Side-chain edits in a nanobody directed at a clostridial FeoA-like protein

The target was the ferrous iron transporter FeoA-like domain-containing protein from Clostridium.

Target sequence: MTIYNMKVGQTGTVRDIIGDPRLAKRLKALGCVKGTQVKIKLVAPLGDPILISFRGFDLAIRKNDAKNIYLNV

Starting nanobody, numbered sequentially along the chain: QVQLQESGGGLVQAGGSLRLSCAASGRTSDISTMAWFRQTPGKEREFVAAIRLSTGDTLYADSVKGRLTISRGNAKNTVSLQMNVLKPDDTAVYYCAAFASSGSGANVYWGQGTQVTVSS

Here is the predicted structure of the unmutated complex.
Amino acid sequence: MTIYNMKVGQTGTVRDIIGDPRLAKRLKALGCVKGTQVKIKLVAPLGDPILISFRGFDLAIRKNDAKNIYLNV
Amino acid sequence: QVQLQESGGGLVQAGGSLRLSCAASGRTSDISTMAWFRQTPGKEREFVAAIRLSTGDTLYADSVKGRLTISRGNAKNTVSLQMNVLKPDDTAVYYCAAFASSGSGANVYWGQGTQVTVSS
């Protein structure tokens, strides 16, 4: 299940980040790696951007990036 | 860079009303969505309402539907939150957020918050 397919309030753990090595590198630098718990805080009107939280940080991501982040729910 | 300034918080009796405002300044041309979140001590910030500035499309948390209304303000990149039929559970610090896209990514910017206290 990708972050794009999740609803506000849902939580999951990062399984994989696929298709964009720059996204994977940025998330790793912020401490968002395989096994990191992530919560969906907002899906803005029209589905973009999406606000997620992990390890006490809030991060806005584009919907296309959200399609590349796979969680175990 | 975006700076947000909230105003309009205060003390109000249950059943009463308040109107919050938030104005964005700085590099505001990339702001797509503005939103309100709220936070009580010891809890995470929780979503309240959002509006897409270009279309006026809104989104509300289920807990506030029918009582709180987000709208675009008179000035550009200004939003307000009309808060009616307030309950003690609405007591929180209310934060304005702005969502901006620039190049390949997105950013969220936060205001410093305004206290709303609803007494019984």

No binding measurements entered this work; every structure and outcome was a prediction.

In the first trial, F99A/S101Y probably lowered affinity greatly, per the model, relative to the reference (the best design so far, initially the starting nanobody). In CDR3, F99 had rested on the target's nonpolar L42, P49, L51 and A60, and S101 on its R62. The variant could not be docked reliably. Alanine removed most of a hydrophobic anchor and tyrosine added bulk, either of which might have been responsible.

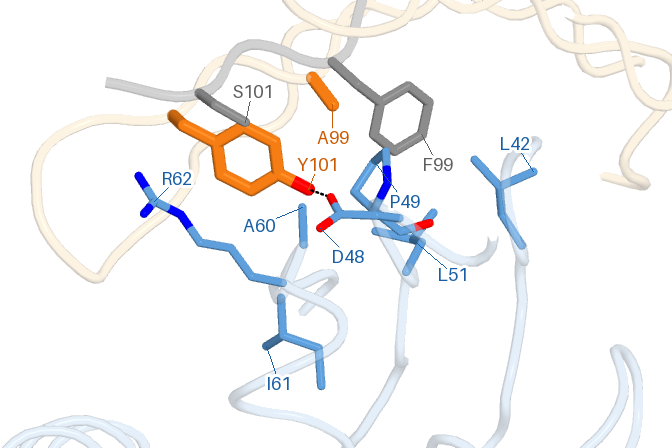
F99A/S101Y near target L42, P49, L51, A60 and R62, with old side chains gray, new ones orange and target residues blue. Only one of the repeated predictions is pictured each time, with dashes for its possible hydrogen bonds; the text follows the consensus of the predictions, so the two can differ.

R52K/D57L/F99H, within the binding region, was predicted to disfavor binding. R52 of CDR2 had hydrogen-bonded to the target backbone at P45 and D48, while D57 grazed target P45 and L46. No dependable pose emerged. Histidine may have been too polar for the patch beneath F99, although its effect was not isolated.

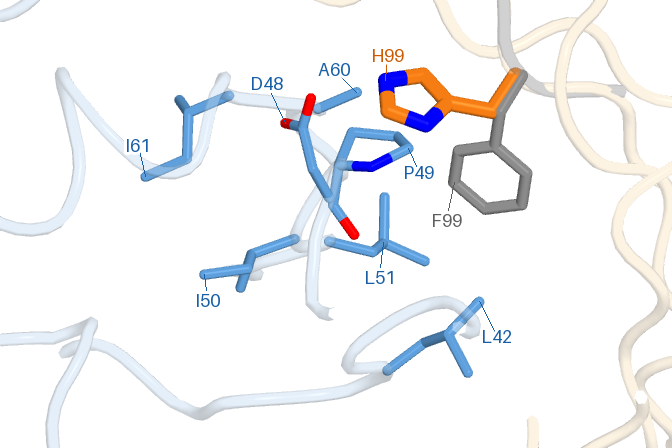
F99H, laid onto the earlier pose, near target L42, P49, L51 and A60.

With L59D/F99V, the binder was expected to bind far less tightly, and its placement became uncertain. Aspartate put a charge where CDR2's L59 had skirted target L42, V43 and P45. Valine kept position 99 nonpolar but perhaps lacked the necessary reach.

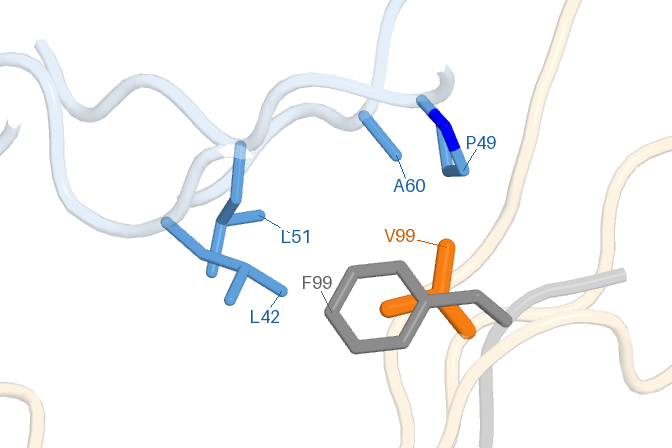
F99V near target L42, P49, L51 and A60.

According to the structural model, S32F/T33R/F99V greatly decreased binding. In CDR1, S32 had brushed target P49 and T33 had lain against target A44. Both replacements were much larger and might have crowded that loop, but with F99V also present and no reliable pose, the cause remained open.

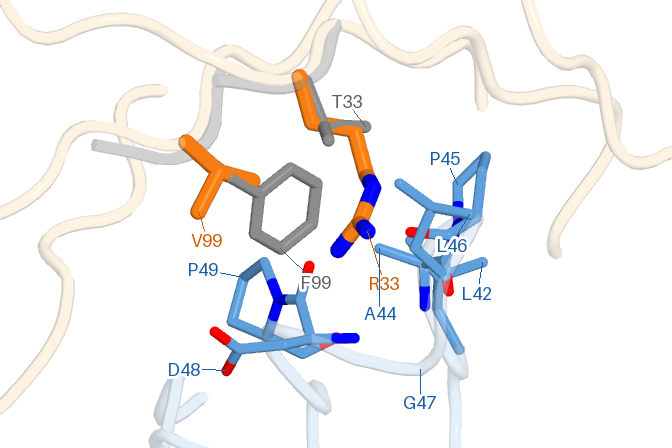
F99V and T33R, laid onto the earlier pose, near target L42, A44, P45 and P49.

A35I/N107Y, set against the reference, was computed to be much weaker. A35 in CDR1 had made no lasting target contact, and N107 in CDR3 only a marginal one with target A60. These contacts did not explain why the variant lacked a settled pose; the added bulk may have disturbed the nanobody's own packing.

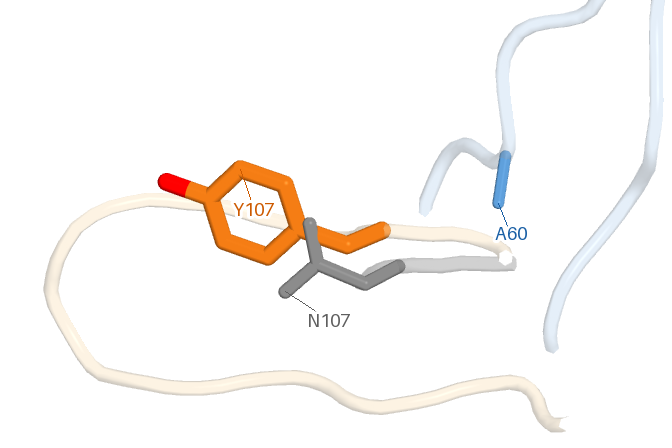
N107Y near target A60.

Spanning all three CDRs, A35V/D57Q/F99H sharply weakened predicted binding, again without a credible complex. It enlarged the binder's A35, neutralized D57 and put a polar ring where F99 had met target L42 and L51. The recurrence of F99H cast suspicion on histidine without proving it responsible.

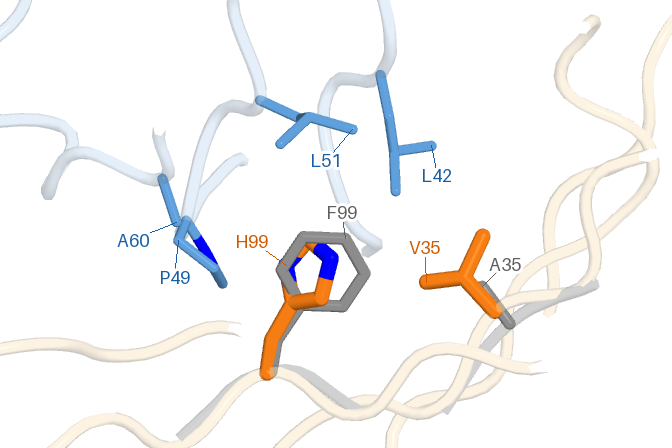
F99H and A35V, laid onto the earlier pose, near target L42, P49, L51 and A60.

Per the model, S101T/S104T probably boosted affinity greatly, and both edits were carried into a new reference. T101 kept serine's contact with target R62 and also reached target P49, plausibly through its extra methyl group. T104 lost serine's faint contacts with target R62 and D65. Position 101 was thus the likelier source of the gain, though neither edit was tried alone.

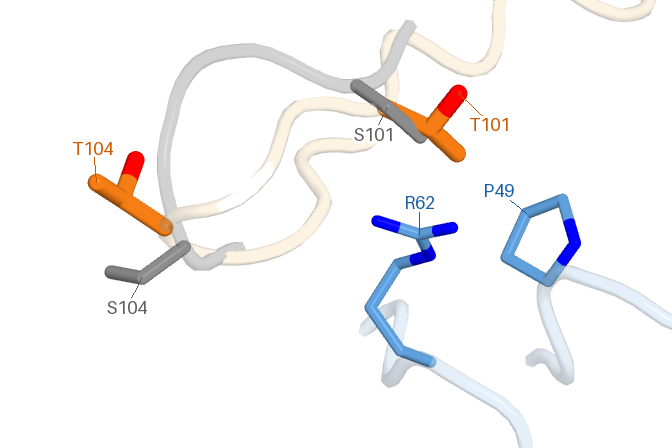
S101T/S104T near target P49 and R62.

T33F/V108D within the binding region strongly disfavored modelled binding and left the pose unresolved. Phenylalanine was bulky for the site beside target A44. Aspartate replaced a CDR3 valine that had lain on target L51 and A60, where burying a charge would presumably have been costly.

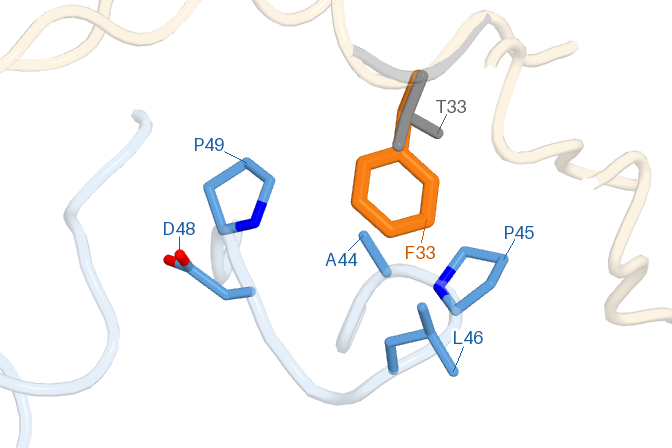
T33F, laid onto the earlier pose, near target A44, P45 and P49.

With A50M/T58M in CDR2, the binder was expected to bind much less tightly. A50 had sat on target P45, and methionine extended to target L42 and A44 as well. Binder D57 settled onto P45, but T33 lost A44, and M58 gave up threonine's light touch on P45. The longer residue at 50 may have displaced its neighbor, so additional contacts need not have meant a better fit.

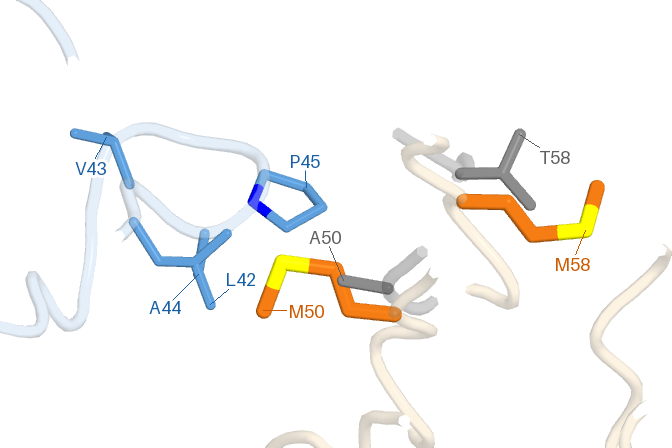
A50M/T58M near target L42, V43, A44 and P45.

According to the structural model, I51P/T58S decreased binding substantially. Both CDR2 positions had only grazed target P45; proline still did, while serine did not. Next door, binder R52 lost its hydrogen bond to P45 and its packing on P45 and L46, although binder L53 reached L46. Proline, which constrains the backbone and lacks an amide hydrogen, may have reshaped the loop.

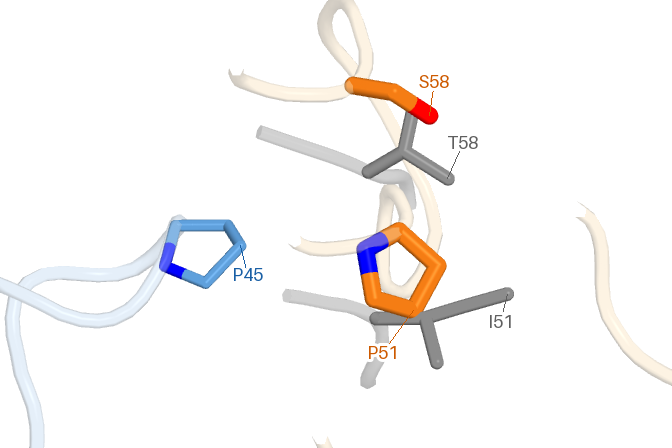
I51P/T58S near target P45.

A50P/T55N/V108I was predicted to be much weaker than the reference, and the pose shifted. Binder P50 added target L46, I108 added target P49, and N55 lost a glancing contact with L46. Despite further gains around target A44 and P45, T33 left A44, framework F37 left target L51, and framework E44 lost its salt bridge to target K41. The new packing apparently did not compensate.

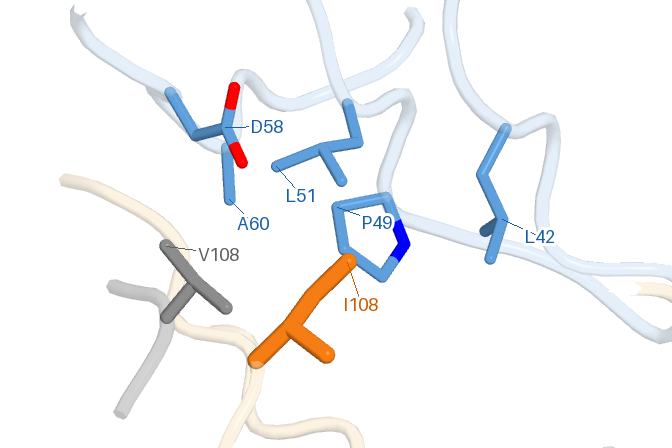
V108I near target P49, L51, D58 and A60.

In CDR1 and CDR3, T33Y/T101W severely weakened computed binding, and no trustworthy pose remained. Large rings replaced threonines that had fitted against target A44 and against target P49 and R62, respectively. Every bulky substitution at either position had now accompanied an unresolved complex, suggesting limited room.

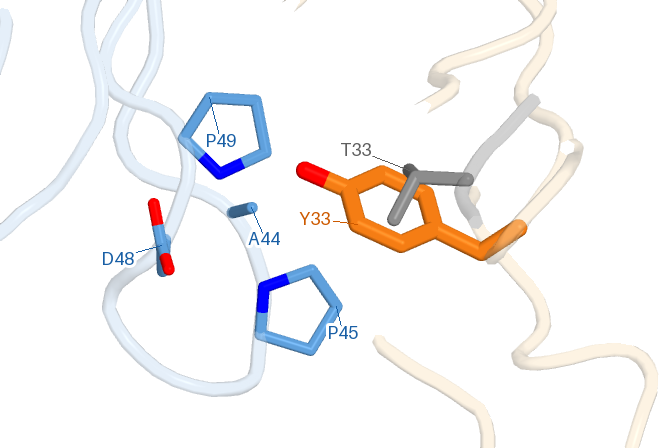
T33Y near target A44, P45, D48 and P49.

Per the model, R52N/D57I probably raised affinity, and the pair joined the reference. N52 retained packing on target L46 but gave up arginine's packing on P45 and both backbone hydrogen bonds. I57 lay firmly on P45 and L46, which aspartate had only skimmed. Covering this nonpolar loop may have outweighed the lost bonds, which were evidently dispensable in this combination.

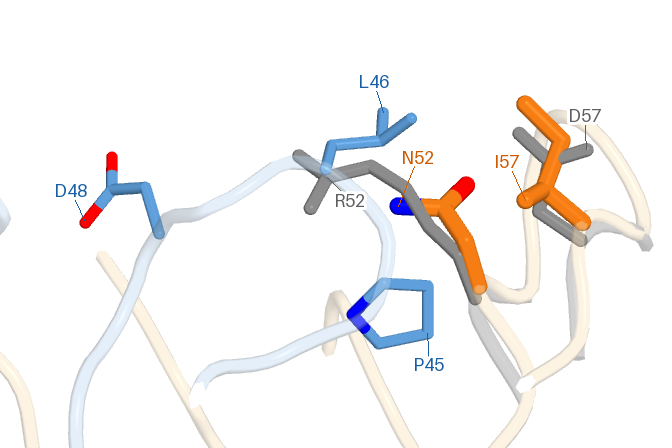
R52N/D57I near target P45, L46 and D48.

A35L/L59V within the binding region disfavored binding in the prediction. Binder L35 now pressed on target L42 and V59 on target P45, each firmer than before. Other contacts rearranged: T33 moved from A44 to P45, F99 gained A44 and A106 gained P49, while F37 lost L42 and V108 lost A60. Leucine may have competed with F37 for the target's L42.

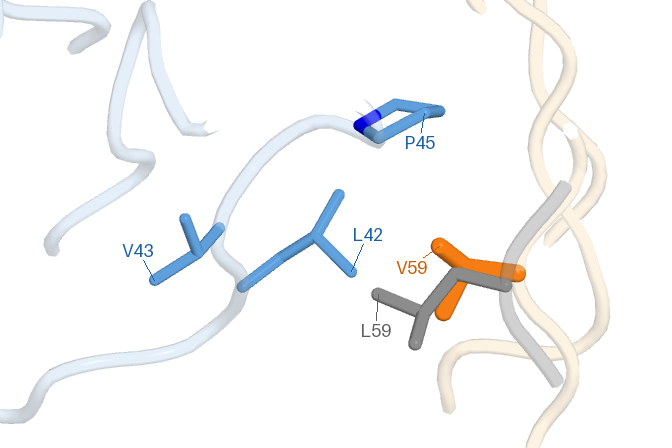
L59V near target L42, V43 and P45.

With T55S/L59F, the binder was expected to bind less tightly. Position 55 still only brushed target L46. The ring at 59 remained loosely beside target V43 and P45 and lost leucine's faint contact with L42. Such small differences did not readily explain the decline.

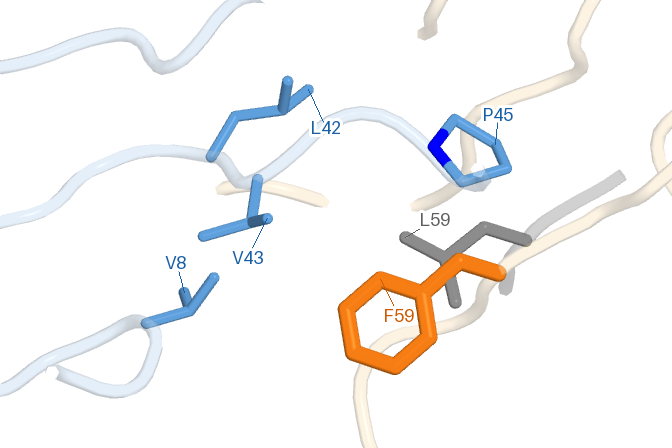
L59F near target V8, L42, V43 and P45.

According to the structural model, S32E/F99L/G105S increased binding, and all three edits passed into the reference. E32 packed on target P49, which serine had merely grazed. L99 held target L42 and P49 but released L51, and S105, like glycine, stayed marginal to target R62. Elsewhere, binder T33, F37 and F47 gained target P45, K41 and V8, respectively, while V108 lost A60. An aromatic ring was therefore unnecessary at 99; leucine perhaps preserved a combination of reach and hydrophobicity that alanine, valine and histidine lacked.

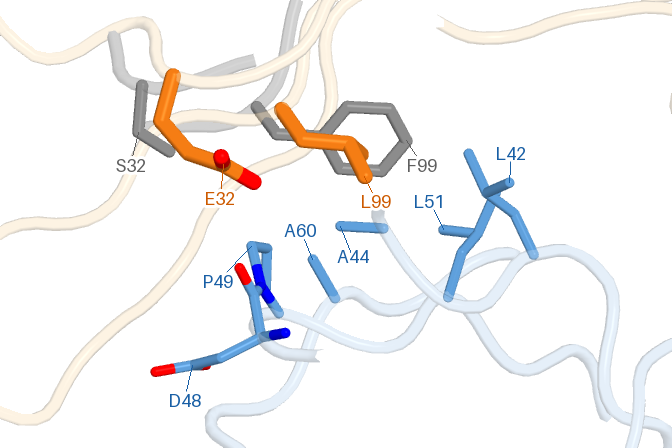
F99L and S32E near target L42, A44, P49 and L51.

I51V/L59F/G103A, compared with the reference, was modelled as much weaker. Binder L59 had by then been packing on target P45, whereas phenylalanine only skimmed V8, V43 and P45. V51 remained peripheral, and A103 kept the backbone hydrogen bond to target R62. Binder S102 added another such bond, but T33 lost P45 and A50 lost L42. As in the earlier L59F trial, the ring seemed to find no snug site.

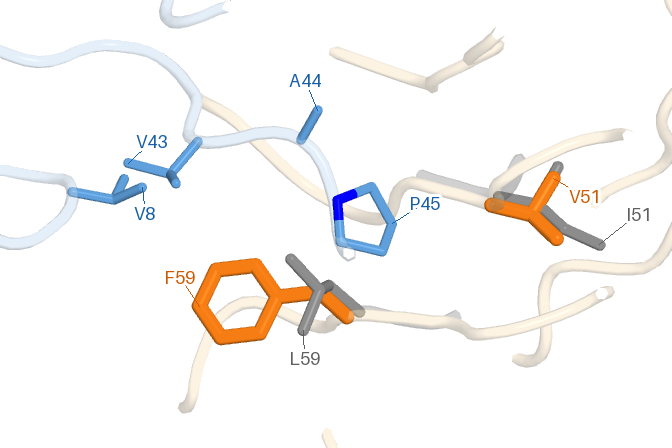
L59F and I51V near target V8, V43, A44 and P45.

In CDR2 and CDR3, I57D/A106D greatly weakened predicted binding. Position 57 traded target P45 for L46. A106 had nestled among target P49, A60, I61 and R62, but aspartate held none of them, despite the prospect of pairing with the arginine. Binder L99 and V108 gained target A60, yet T33 lost P45, F37 lost K41, and framework R45 lost its backbone hydrogen bond to K41. The site at 106 probably could not accommodate a larger, charged group.

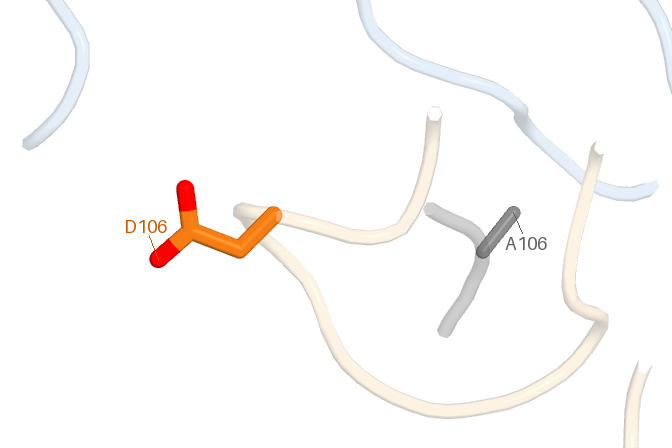
A106D, with the old binder laid onto the new pose and no target residue close enough to be drawn.

The best design overall carried S32E/R52N/D57I/F99L/S101T/S104T/G105S. It had a confidently modelled interface and was predicted to bind far better than the starting nanobody.

Final sequence: QVQLQESGGGLVQAGGSLRLSCAASGRTSDIETMAWFRQTPGKEREFVAAINLSTGITLYADSVKGRLTISRGNAKNTVSLQMNVLKPDDTAVYYCAALATSGTSANVYWGQGTQVTVSS

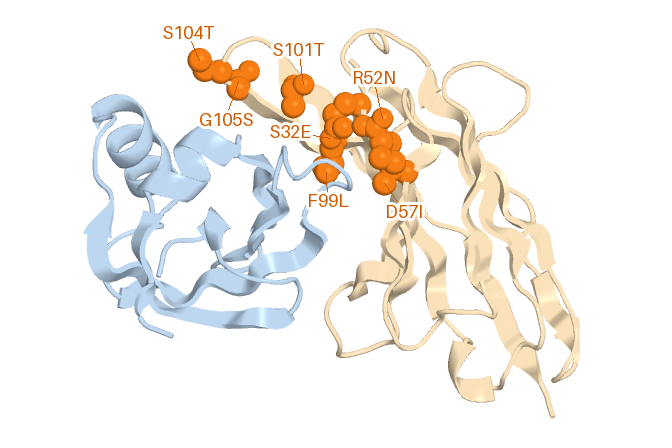
The final complex, with the target pale blue, the binder pale orange and side chains differing from the start as orange spheres.

The predictions favored close, largely nonpolar coverage of the target's L42, L51 and A44–P49 loop. On the binder, this meant a sizeable hydrophobic residue at 99, with leucine in the best design, isoleucine at 57 and leucine at 59. Compact side chains fitted at T33, A50, T101 and A106, while E32 and N52 bordered the loop. V108 and W110 covered target L51 and D58, and G103 hydrogen-bonded through the backbone to target R62. The framework, unedited throughout, supplied F37 and F47 against target L42, salt bridges from E44 to target K39 and K41, and a backbone bond from R45 to K41.

The predictions disfavored designs with added bulk at binder positions 33, 35 or 50, rings at 59 or 101, proline at 50 or 51, a short or polar residue at 99, or aspartate at 59, 106 or 108. Because every trial combined edits, these preferences remained inferences about individual positions. Together they favored modest changes that filled the surface while preserving the neighboring contacts.